# Designing a minibinder for a DUF4286 family protein

The target, a DUF4286 family protein from Actinomycetes bacterium: MAATAMLIVQVDIDPEREDEFNRWYDDEHVPEKQATKGFYSARRFKHFTVPHRYLAIYEVENGDLVTNPEYMTQAQSEWSTSIMQAWRDWDRNVWVELSAS

The starting design, a 67-residue minibinder: MIDFDKLTLDEAYVALIRVLEELGEDKSEFTYSEENTEIMARIVREAAEKSPHIRELLEKKPLYPNV

Modelled complex:
Amino acid sequence: MAATAMLIVQVDIDPEREDEFNRWYDDEHVPEKQATKGFYSARRFKHFTVPHRYLAIYEVENGDLVTNPEYMTQAQSEWSTSIMQAWRDWDRNVWVELSAS
Amino acid sequence: MIDFDKLTLDEAYVALIRVLEELGEDKSEFTYSEENTEIMARIVREAAEKSPHIRELLEKKPLYPNV
Repeated sequence: MAATAMLIVQVDIDPEREDEFNRWYDDEHVPEKQATKGFYSARRFKHFTVPHRYLAIYEVENGDLVTNPEYMTQAQSEWSTSIMQAWRDWDRNVWVELSAS
Repeated sequence: MIDFDKLTLDEAYVALIRVLEELGEDKSEFTYSEENTEIMARIVREAAEKSPHIRELLEKKPLYPNV
């Protein structure tokens, strides 16, 4: 099976909670995504020049996997809920591969 | 307080699904698409205006999608 889409999330995090944000991402959020059927990779990046700006890229089986009602409204842990309140800006986008078959 | 005129696609979709689930209605009518953002936001706003329960439901939790 091959990934045909990418879920890409960019976050500017409150500097006071940045260390906690990275622990949350590495210890809870990414492992949760990697355990989800159809998630084939997870990579995190810090912006090269802008402080407190982070990027997560997931290769996923298809766009419906990460835009369906169940996924979009999945219950979040108390930690996830708290850390998302510290997001100063964020963007979630789903991209579909244009590969020729 | 929710600013219904400024919801993103993700926020509008999350809000709509929460409303539909609360009302026991079919979620399949609405496509996840940028061109539907305004209509989804309008539906959610009207539901919240007619029902204090729906307004409380939507204001209880941020409209964050599963990221």

The binder meets the target with its first helix, the loop that follows and its C-terminal tail. The helix lies against target P69, M72 and T73, with binder D10 forming a salt bridge to target R92. Binder Y32, in the loop, touches target T67 and M72 and hydrogen bonds to R92. The tail runs past target K33, Y71, Q74, M84 and W90 and ends against V9 and W87.

All structures here are computed, and each gain or loss reflects a prediction about the interface, with no affinity measured. Each candidate is compared with the working design, the best one up to that point.

## 1. Position 67

The mutation is V to F at position 67, the binder's last residue, where valine touches target V9 and W87.

The result is a predicted gain, and F67 enters the working design. The ring keeps valine's partners and also reaches target M84, W90 and R92. Binder E11 now touches target W90, and binder P65 touches target R92. The larger side chain probably fills a mostly hydrophobic pocket that valine leaves partly empty.

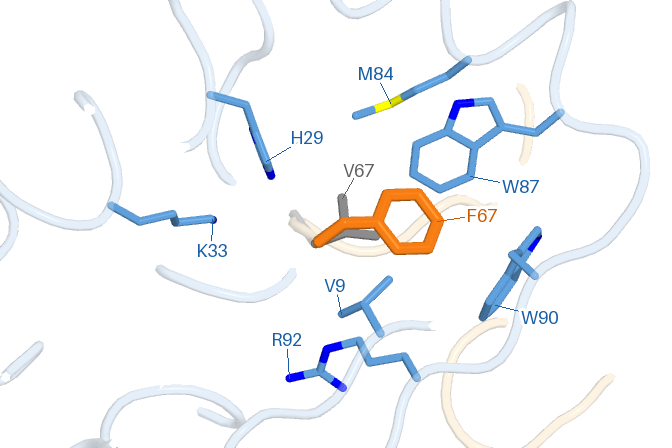
V to F at position 67, with the old side chain in gray, the new one in orange and target residues, including V9, M84, W87 and W90, in blue. Throughout, dashed lines are the polar contacts of just the one model drawn; some don't hold up in repeat predictions, and the text doesn't count them.

## 2. Positions 13, 64, 65 and 67

This candidate combines Y to W at position 13, Y to V at 64, P to E at 65 and F to W at 67. Y13, in the first helix, rests on target P69 and M72. In the tail, Y64 covers target M84 and W90, P65 touches M72, W90 and R92, and F67 occupies the pocket.

A large predicted loss follows. W13 and W67 keep the old contacts, and W13 adds a hydrogen bond to the backbone of target T67. However, V64 and E65 only graze the target, and binder N66 comes away from target M72. A loosened tail may be responsible, though no mutation is isolated.

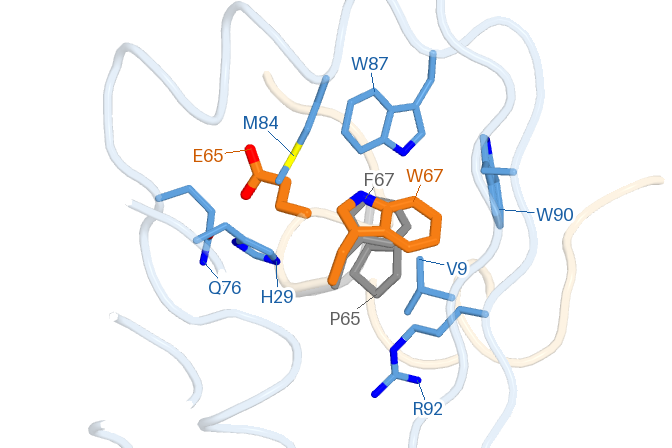
F to W at position 67 and P to E at 65, with target V9, Q76, M84, W87, W90 and R92.

## 3. Position 16

The mutation is L to I at position 16, a first-helix residue with no lasting target contact.

It brings a predicted gain, so I16 is carried forward. Isoleucine makes no lasting contact either, leaving the result unexplained by the interface. Altered packing within the binder is one possibility.

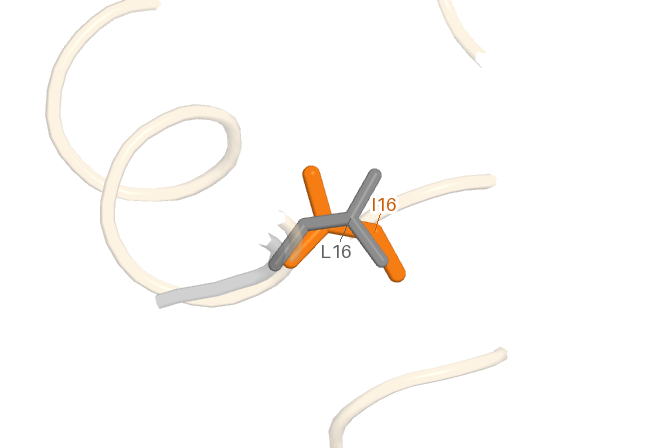
L to I at position 16, with no target residue near enough to draw.

## 4. Positions 10, 27, 65 and 66

Here the mutations are D to F at position 10, K to I at 27, P to Y at 65 and N to W at 66. D10 pairs with target R92, loop residue K27 brushes P69 and E70, and P65 lies on M72, W90 and R92. N66 hydrogen bonds to target K33, Q74 and the backbones of Y71 and M72.

The predicted loss is large, and the binder has no reliable placement. Trading polar partners for bulky rings could disrupt both helix and tail, but the effects cannot be separated.

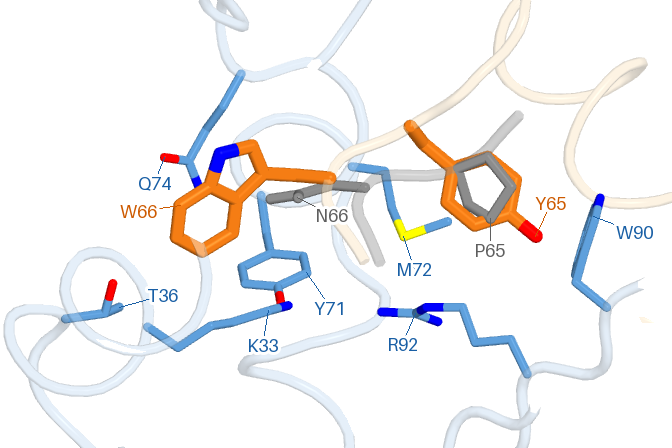
N to W at position 66 and P to Y at 65, with target K33, Y71, M72, Q74, W90 and R92.

## 5. Positions 10, 63, 64 and 65

The candidate carries D to K at position 10, L to I at 63, Y to R at 64 and P to L at 65. D10 holds the salt bridge and L63 has no persistent contact, while Y64 and P65 share target W90.

This set gives a large predicted loss, with no dependable model of the complex. Lysine would put a positive charge near target R92, a plausible problem, although the tail mutations may also contribute.

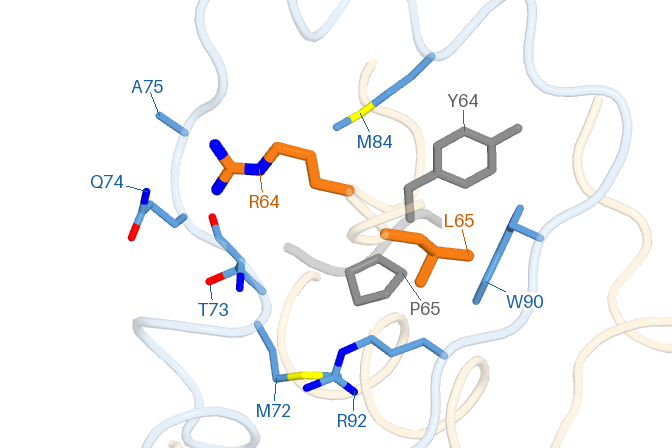
Y to R at position 64 and P to L at 65, overlaid on the earlier pose, with target M72, Q74, M84, W90 and R92.

## 6. Position 66

The mutation is N to L at position 66. Asparagine nestles against target Y71, M72 and Q74 and hydrogen bonds to each, as well as to K33.

On its own it causes a large predicted loss, and the binding pose becomes uncertain. Leucine is similar in size, but its side chain cannot form hydrogen bonds. The asparagine amide therefore seems to anchor the tail.

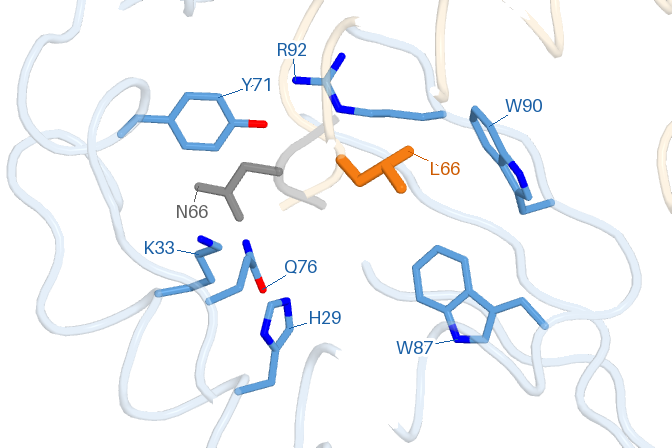
N to L at position 66, with target H29, K33, Y71, Q76 and R92.

## 7. Position 13

This candidate has Y to R at position 13, replacing the ring that lies on target P69 and M72.

The outcome is a large predicted loss. R13 touches target T67 and M72 but brings its positive charge close to target R92. Binder Y32 shifts to target P69, giving up its former contacts. Charge repulsion probably adds to the cost of removing the ring.

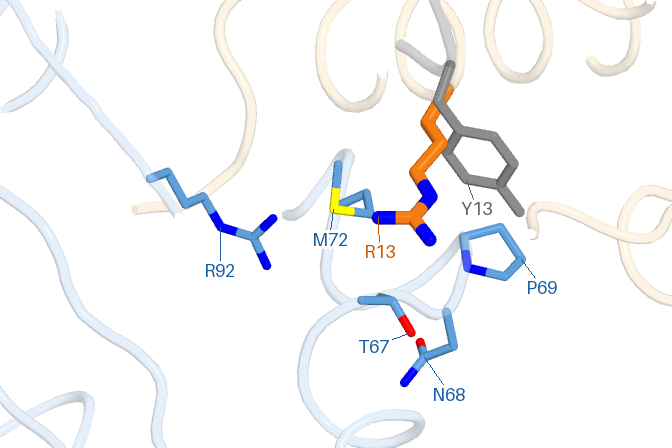
Y to R at position 13, with target T67, P69, M72 and R92.

## 8. Positions 10, 17, 64 and 67

The mutations are D to N at position 10, I to A at 17, Y to P at 64 and F to Q at 67. D10 pairs with target R92, and I17 in the same helix touches P69 and T73. Y64 and F67 both contact target M84 and W90.

Together they produce a large predicted loss, and no trustworthy pose emerges. The charge and much of the hydrophobic surface disappear at once, so the cause may be spread across the interface.

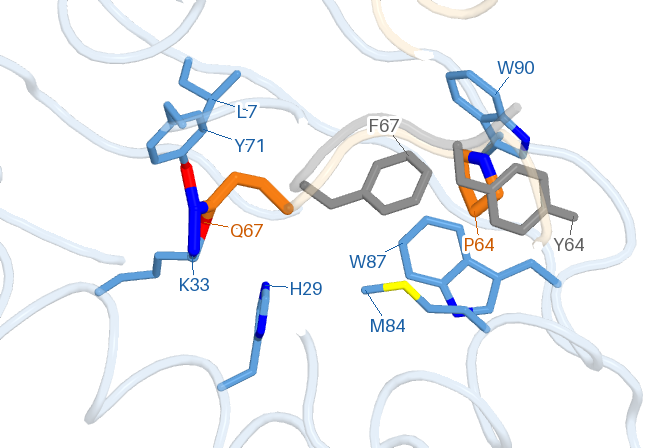
F to Q at position 67 and Y to P at 64, with target L7, H29, M84, W87 and W90.

## 9. Position 10

The mutation is D to Y at position 10, where aspartate touches target M72 and forms the salt bridge with R92.

A large predicted loss results. Y10 contacts target M72, W90 and R92, and hydrogen bonds to both the side chain and backbone of R92. Yet the salt bridge is gone, and binder E11 and Y64 leave target W90. The new contacts apparently cannot replace a compact, charged partner for the arginine.

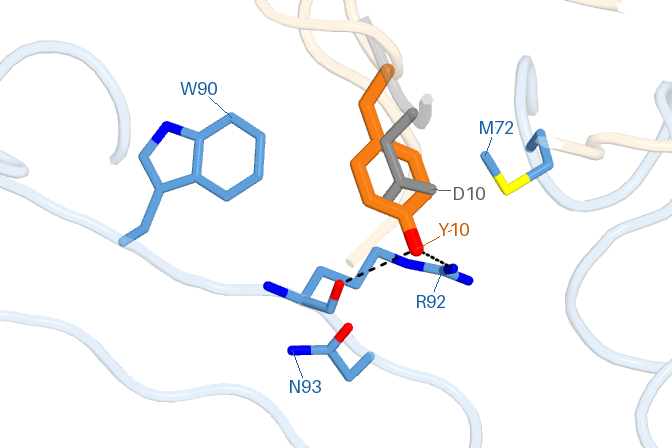
D to Y at position 10, with target M72, W90, R92 and N93.

## 10. Position 67

Next is F to T at position 67, whose ring sits among target V9, M84, W87, W90 and R92.

This is a predicted loss. Threonine keeps target V9 and W87 and gains a hydrogen bond to H29, but falls short of the rest of the pocket. That bond seems to be worth less than the missing packing.

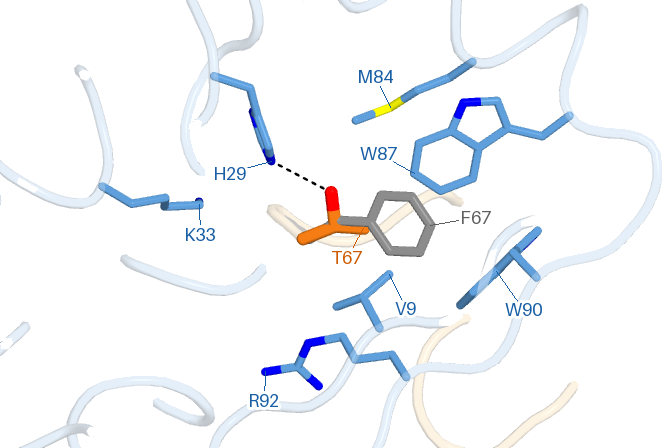
F to T at position 67, with target V9, H29, M84, W87, W90 and R92.

## 11. Position 67

The mutation F to V at position 67 puts the starting residue back in the pocket that phenylalanine spans, now with I16 present.

The candidate shows a predicted loss. Valine reaches only target V9 and W87, and binder E11 loses target W90. Since both valine and threonine do worse than phenylalanine, reach probably matters here as well as hydrophobicity.

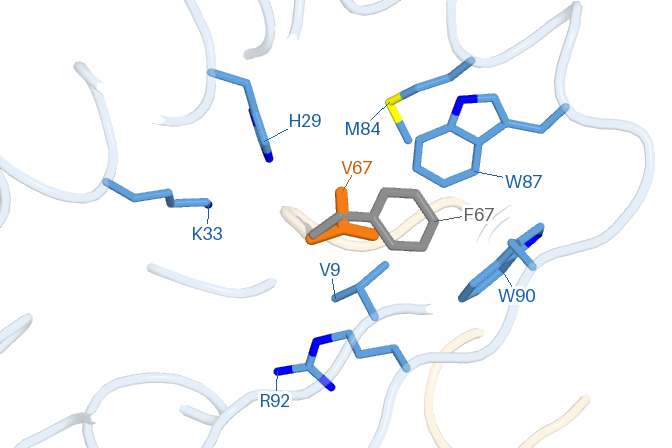
F to V at position 67, with target V9, M84, W87, W90 and R92.

## 12. Positions 10, 11, 13 and 66

This candidate makes conservative mutations: D to E at position 10, E to D at 11, Y to F at 13 and N to D at 66. The old residues contact, respectively, target R92, W90, the P69 and M72 patch, and the polar groups around K33 and Y71.

The predicted loss is large, and the binder's position is unresolved. Unlike asparagine, aspartate cannot donate a side-chain hydrogen bond, which may matter at position 66. The helix mutations remain possible causes too.

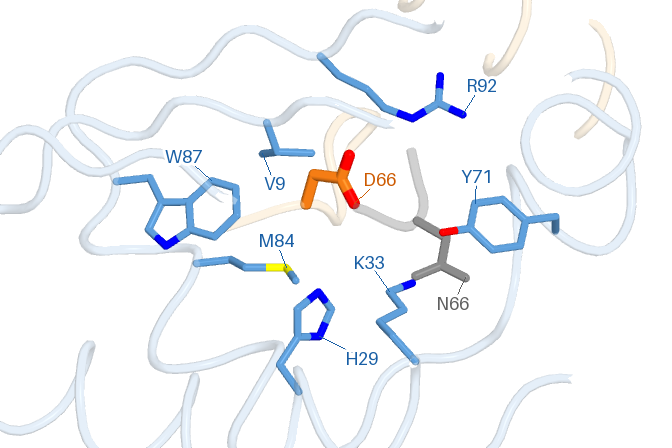
N to D at position 66, overlaid on the earlier pose, with target H29, K33, Y71 and R92.

## 13. Position 11

The mutation is E to Q at position 11, a first-helix residue resting on target W90.

The prediction is essentially unchanged, and the working design keeps E11. Glutamine makes the same contact, suggesting that it does not depend on charge.

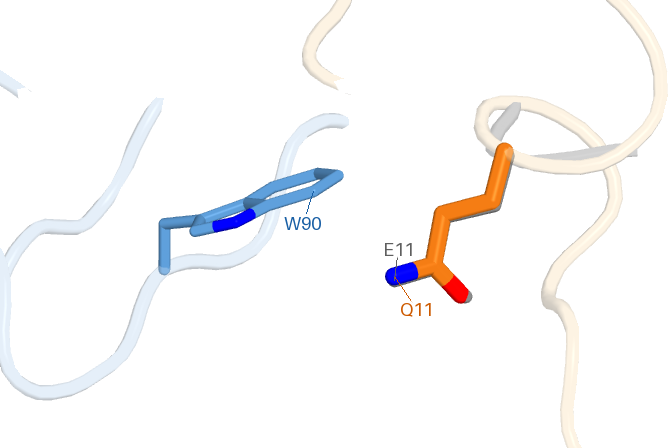
E to Q at position 11, with target W90.

## 14. Position 13

Here Y to M at position 13 replaces the tyrosine on target P69 and M72.

A predicted loss follows, milder than with arginine. Methionine touches the same residues, so the contacts alone do not explain it. A flat, rigid ring may cover this patch better than a flexible chain.

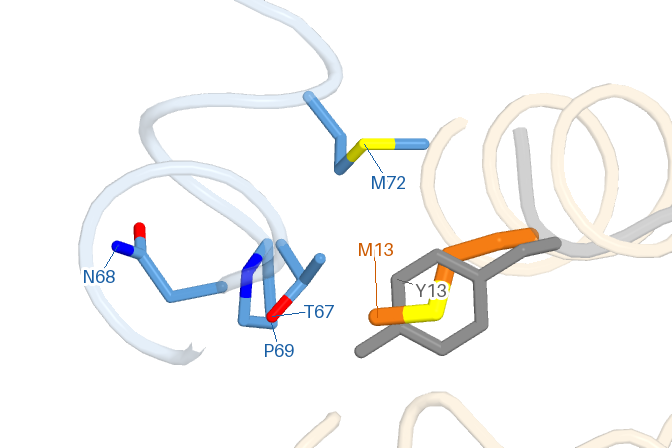
Y to M at position 13, with target T67, N68, P69 and M72.

## 15. Position 65

The mutation is P to E at position 65, this time alone. Proline lies against target M72, W90 and R92.

It leads to a large predicted loss. Glutamate touches only target T73, and binder N66 loses its packing and backbone hydrogen bond with target M72, as in candidate 2. Proline likely supplies nonpolar surface while holding the tail in shape for its neighbor.

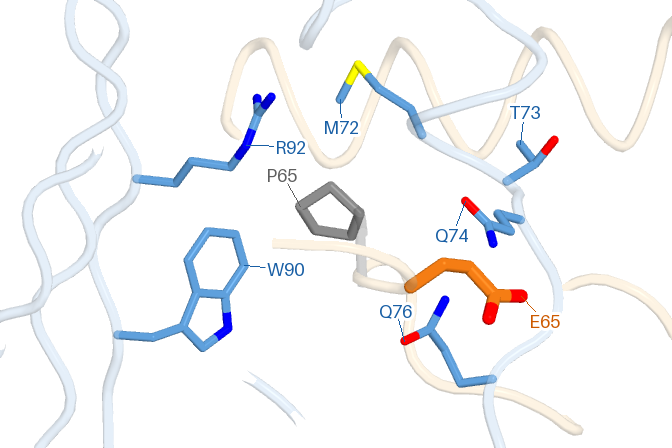
P to E at position 65, with target M72, T73, W90 and R92.

## 16. Positions 13, 27, 64 and 67

The candidate combines Y to A at position 13, K to R at 27, Y to E at 64 and F to L at 67. Y13 covers target P69 and M72, K27 skims P69 and E70, Y64 lies on M84 and W90, and F67 fills the pocket.

The combination is a predicted loss. A13 scarcely reaches target M72, and L67 misses M84. However, R27 settles on target P69, while E64 keeps tyrosine's partners and hydrogen bonds to W87. These additions may partly offset the lost rings.

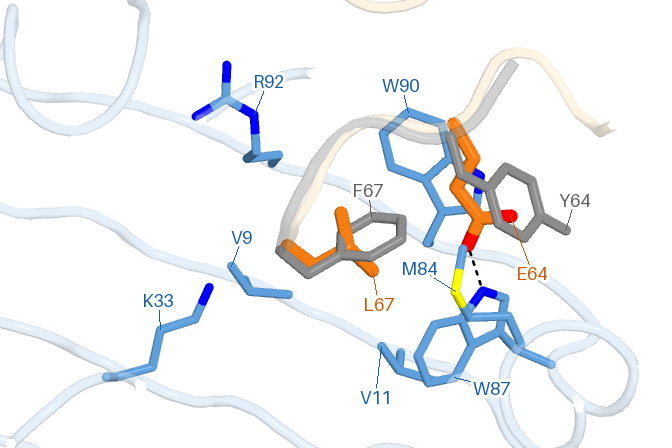
F to L at position 67 and Y to E at 64, with target V9, M84, W87, W90 and R92.

## 17. Position 10

The mutation is D to L at position 10, replacing the aspartate that touches target M72 and pairs with R92.

Its predicted loss is large. Leucine contacts target W90 and R92 without a salt bridge, and binder E11 and P65 lose W90. As with tyrosine, an uncharged side chain seems to leave the arginine unpaired while crowding its own neighbors off the tryptophan.

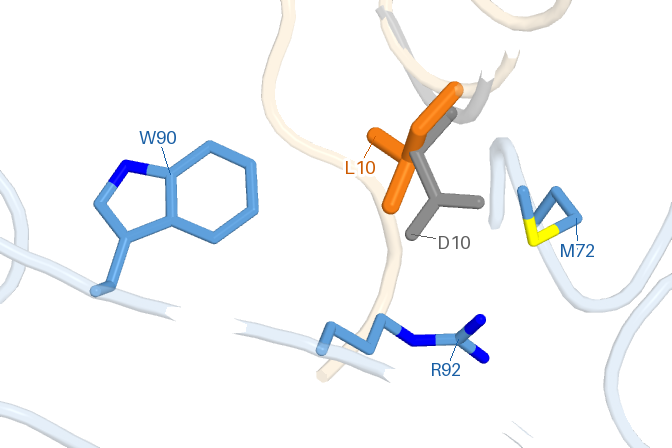
D to L at position 10, with target M72, W90 and R92.

## 18. Positions 11, 17, 27 and 65

The mutations are E to R at position 11, I to V at 17, K to R at 27 and P to F at 65. E11 touches target W90, I17 touches P69 and T73, K27 grazes P69 and E70, and P65 meets M72, W90 and R92.

This candidate gives a large predicted loss. Most contacts survive, though F65 misses target R92, and the backbone of binder F67 gains hydrogen bonds to target K33 and Y71. The contacts offer no clear explanation, but removing proline may again alter the tail's shape.

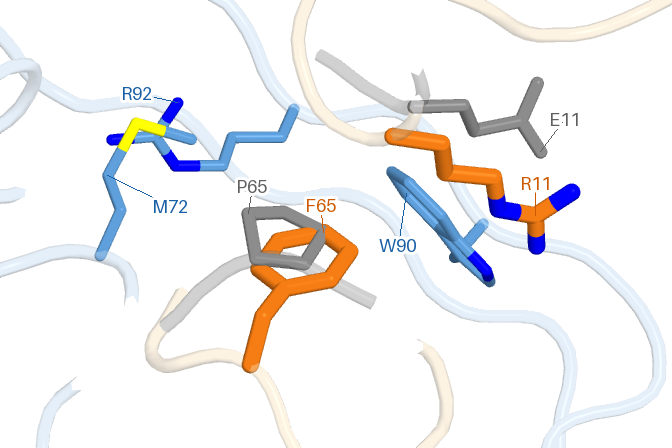
P to F at position 65 and E to R at 11, with target M72, W90 and R92.

## 19. Positions 9, 17, 41 and 62

This candidate carries L to Q at position 9, I to L at 17, A to K at 41 and P to G at 62. I17 contacts target P69 and T73. L9 in the first helix, A41 in the second and P62 near the tail have no lasting target contact.

The result is a predicted gain, and all four mutations are kept. L17 has the same partners as isoleucine, and the other new residues stay clear of the target. The backbone of binder N66 gains a hydrogen bond to target R92, while binder Y32 loses its bond to R92 and binder Y13 leaves target P69. A subtle repositioning may help, but no single mutation can be credited.

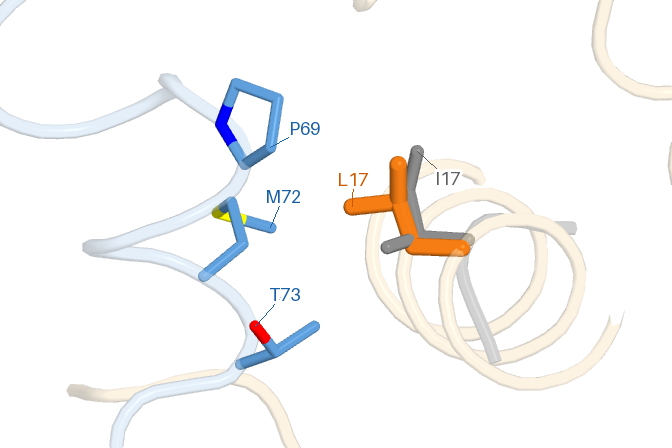
I to L at position 17, with target P69, M72 and T73.

## The resulting design and what the target favors

The best design overall is candidate 19: MIDFDKLTQDEAYVAILRVLEELGEDKSEFTYSEENTEIMKRIVREAAEKSPHIRELLEKKGLYPNF

It differs from the start at Q9, I16, L17, K41, G62 and F67. Its predicted gain over the start is large, and its interface is modelled with confidence.

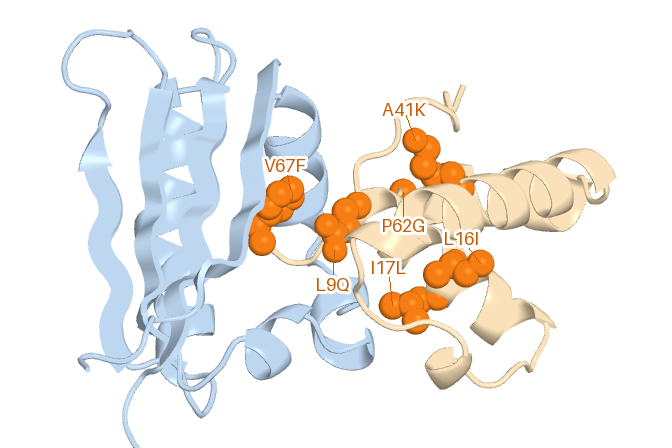
The whole complex, with the target in pale blue, the binder in pale orange and side chains that differ from the start as orange spheres.

The predictions favor a tail that ends in P65, N66 and F67. Proline sits against target M72 and W90, asparagine supplies hydrogen bonds around K33, Y71 and Q74, and phenylalanine fills the pocket formed by V9, M84, W87, W90 and R92. Binder Y64 adds cover over target M84 and W90, though it is never mutated alone.

On the first helix, they favor aspartate at position 10 to pair with target R92, tyrosine at 13 against M72, and an aliphatic residue such as leucine at 17 over P69 and T73. Position 11 accepts glutamate or glutamine, and positions away from the target, such as 16, can also matter.

The predictions argue against a bulky uncharged residue at 10, a positive charge at 13, glutamate at 65, a nonpolar side chain at 66 and a small one at 67. New hydrogen bonds at 10 or 67 do not make up for losing the salt bridge or the filled pocket.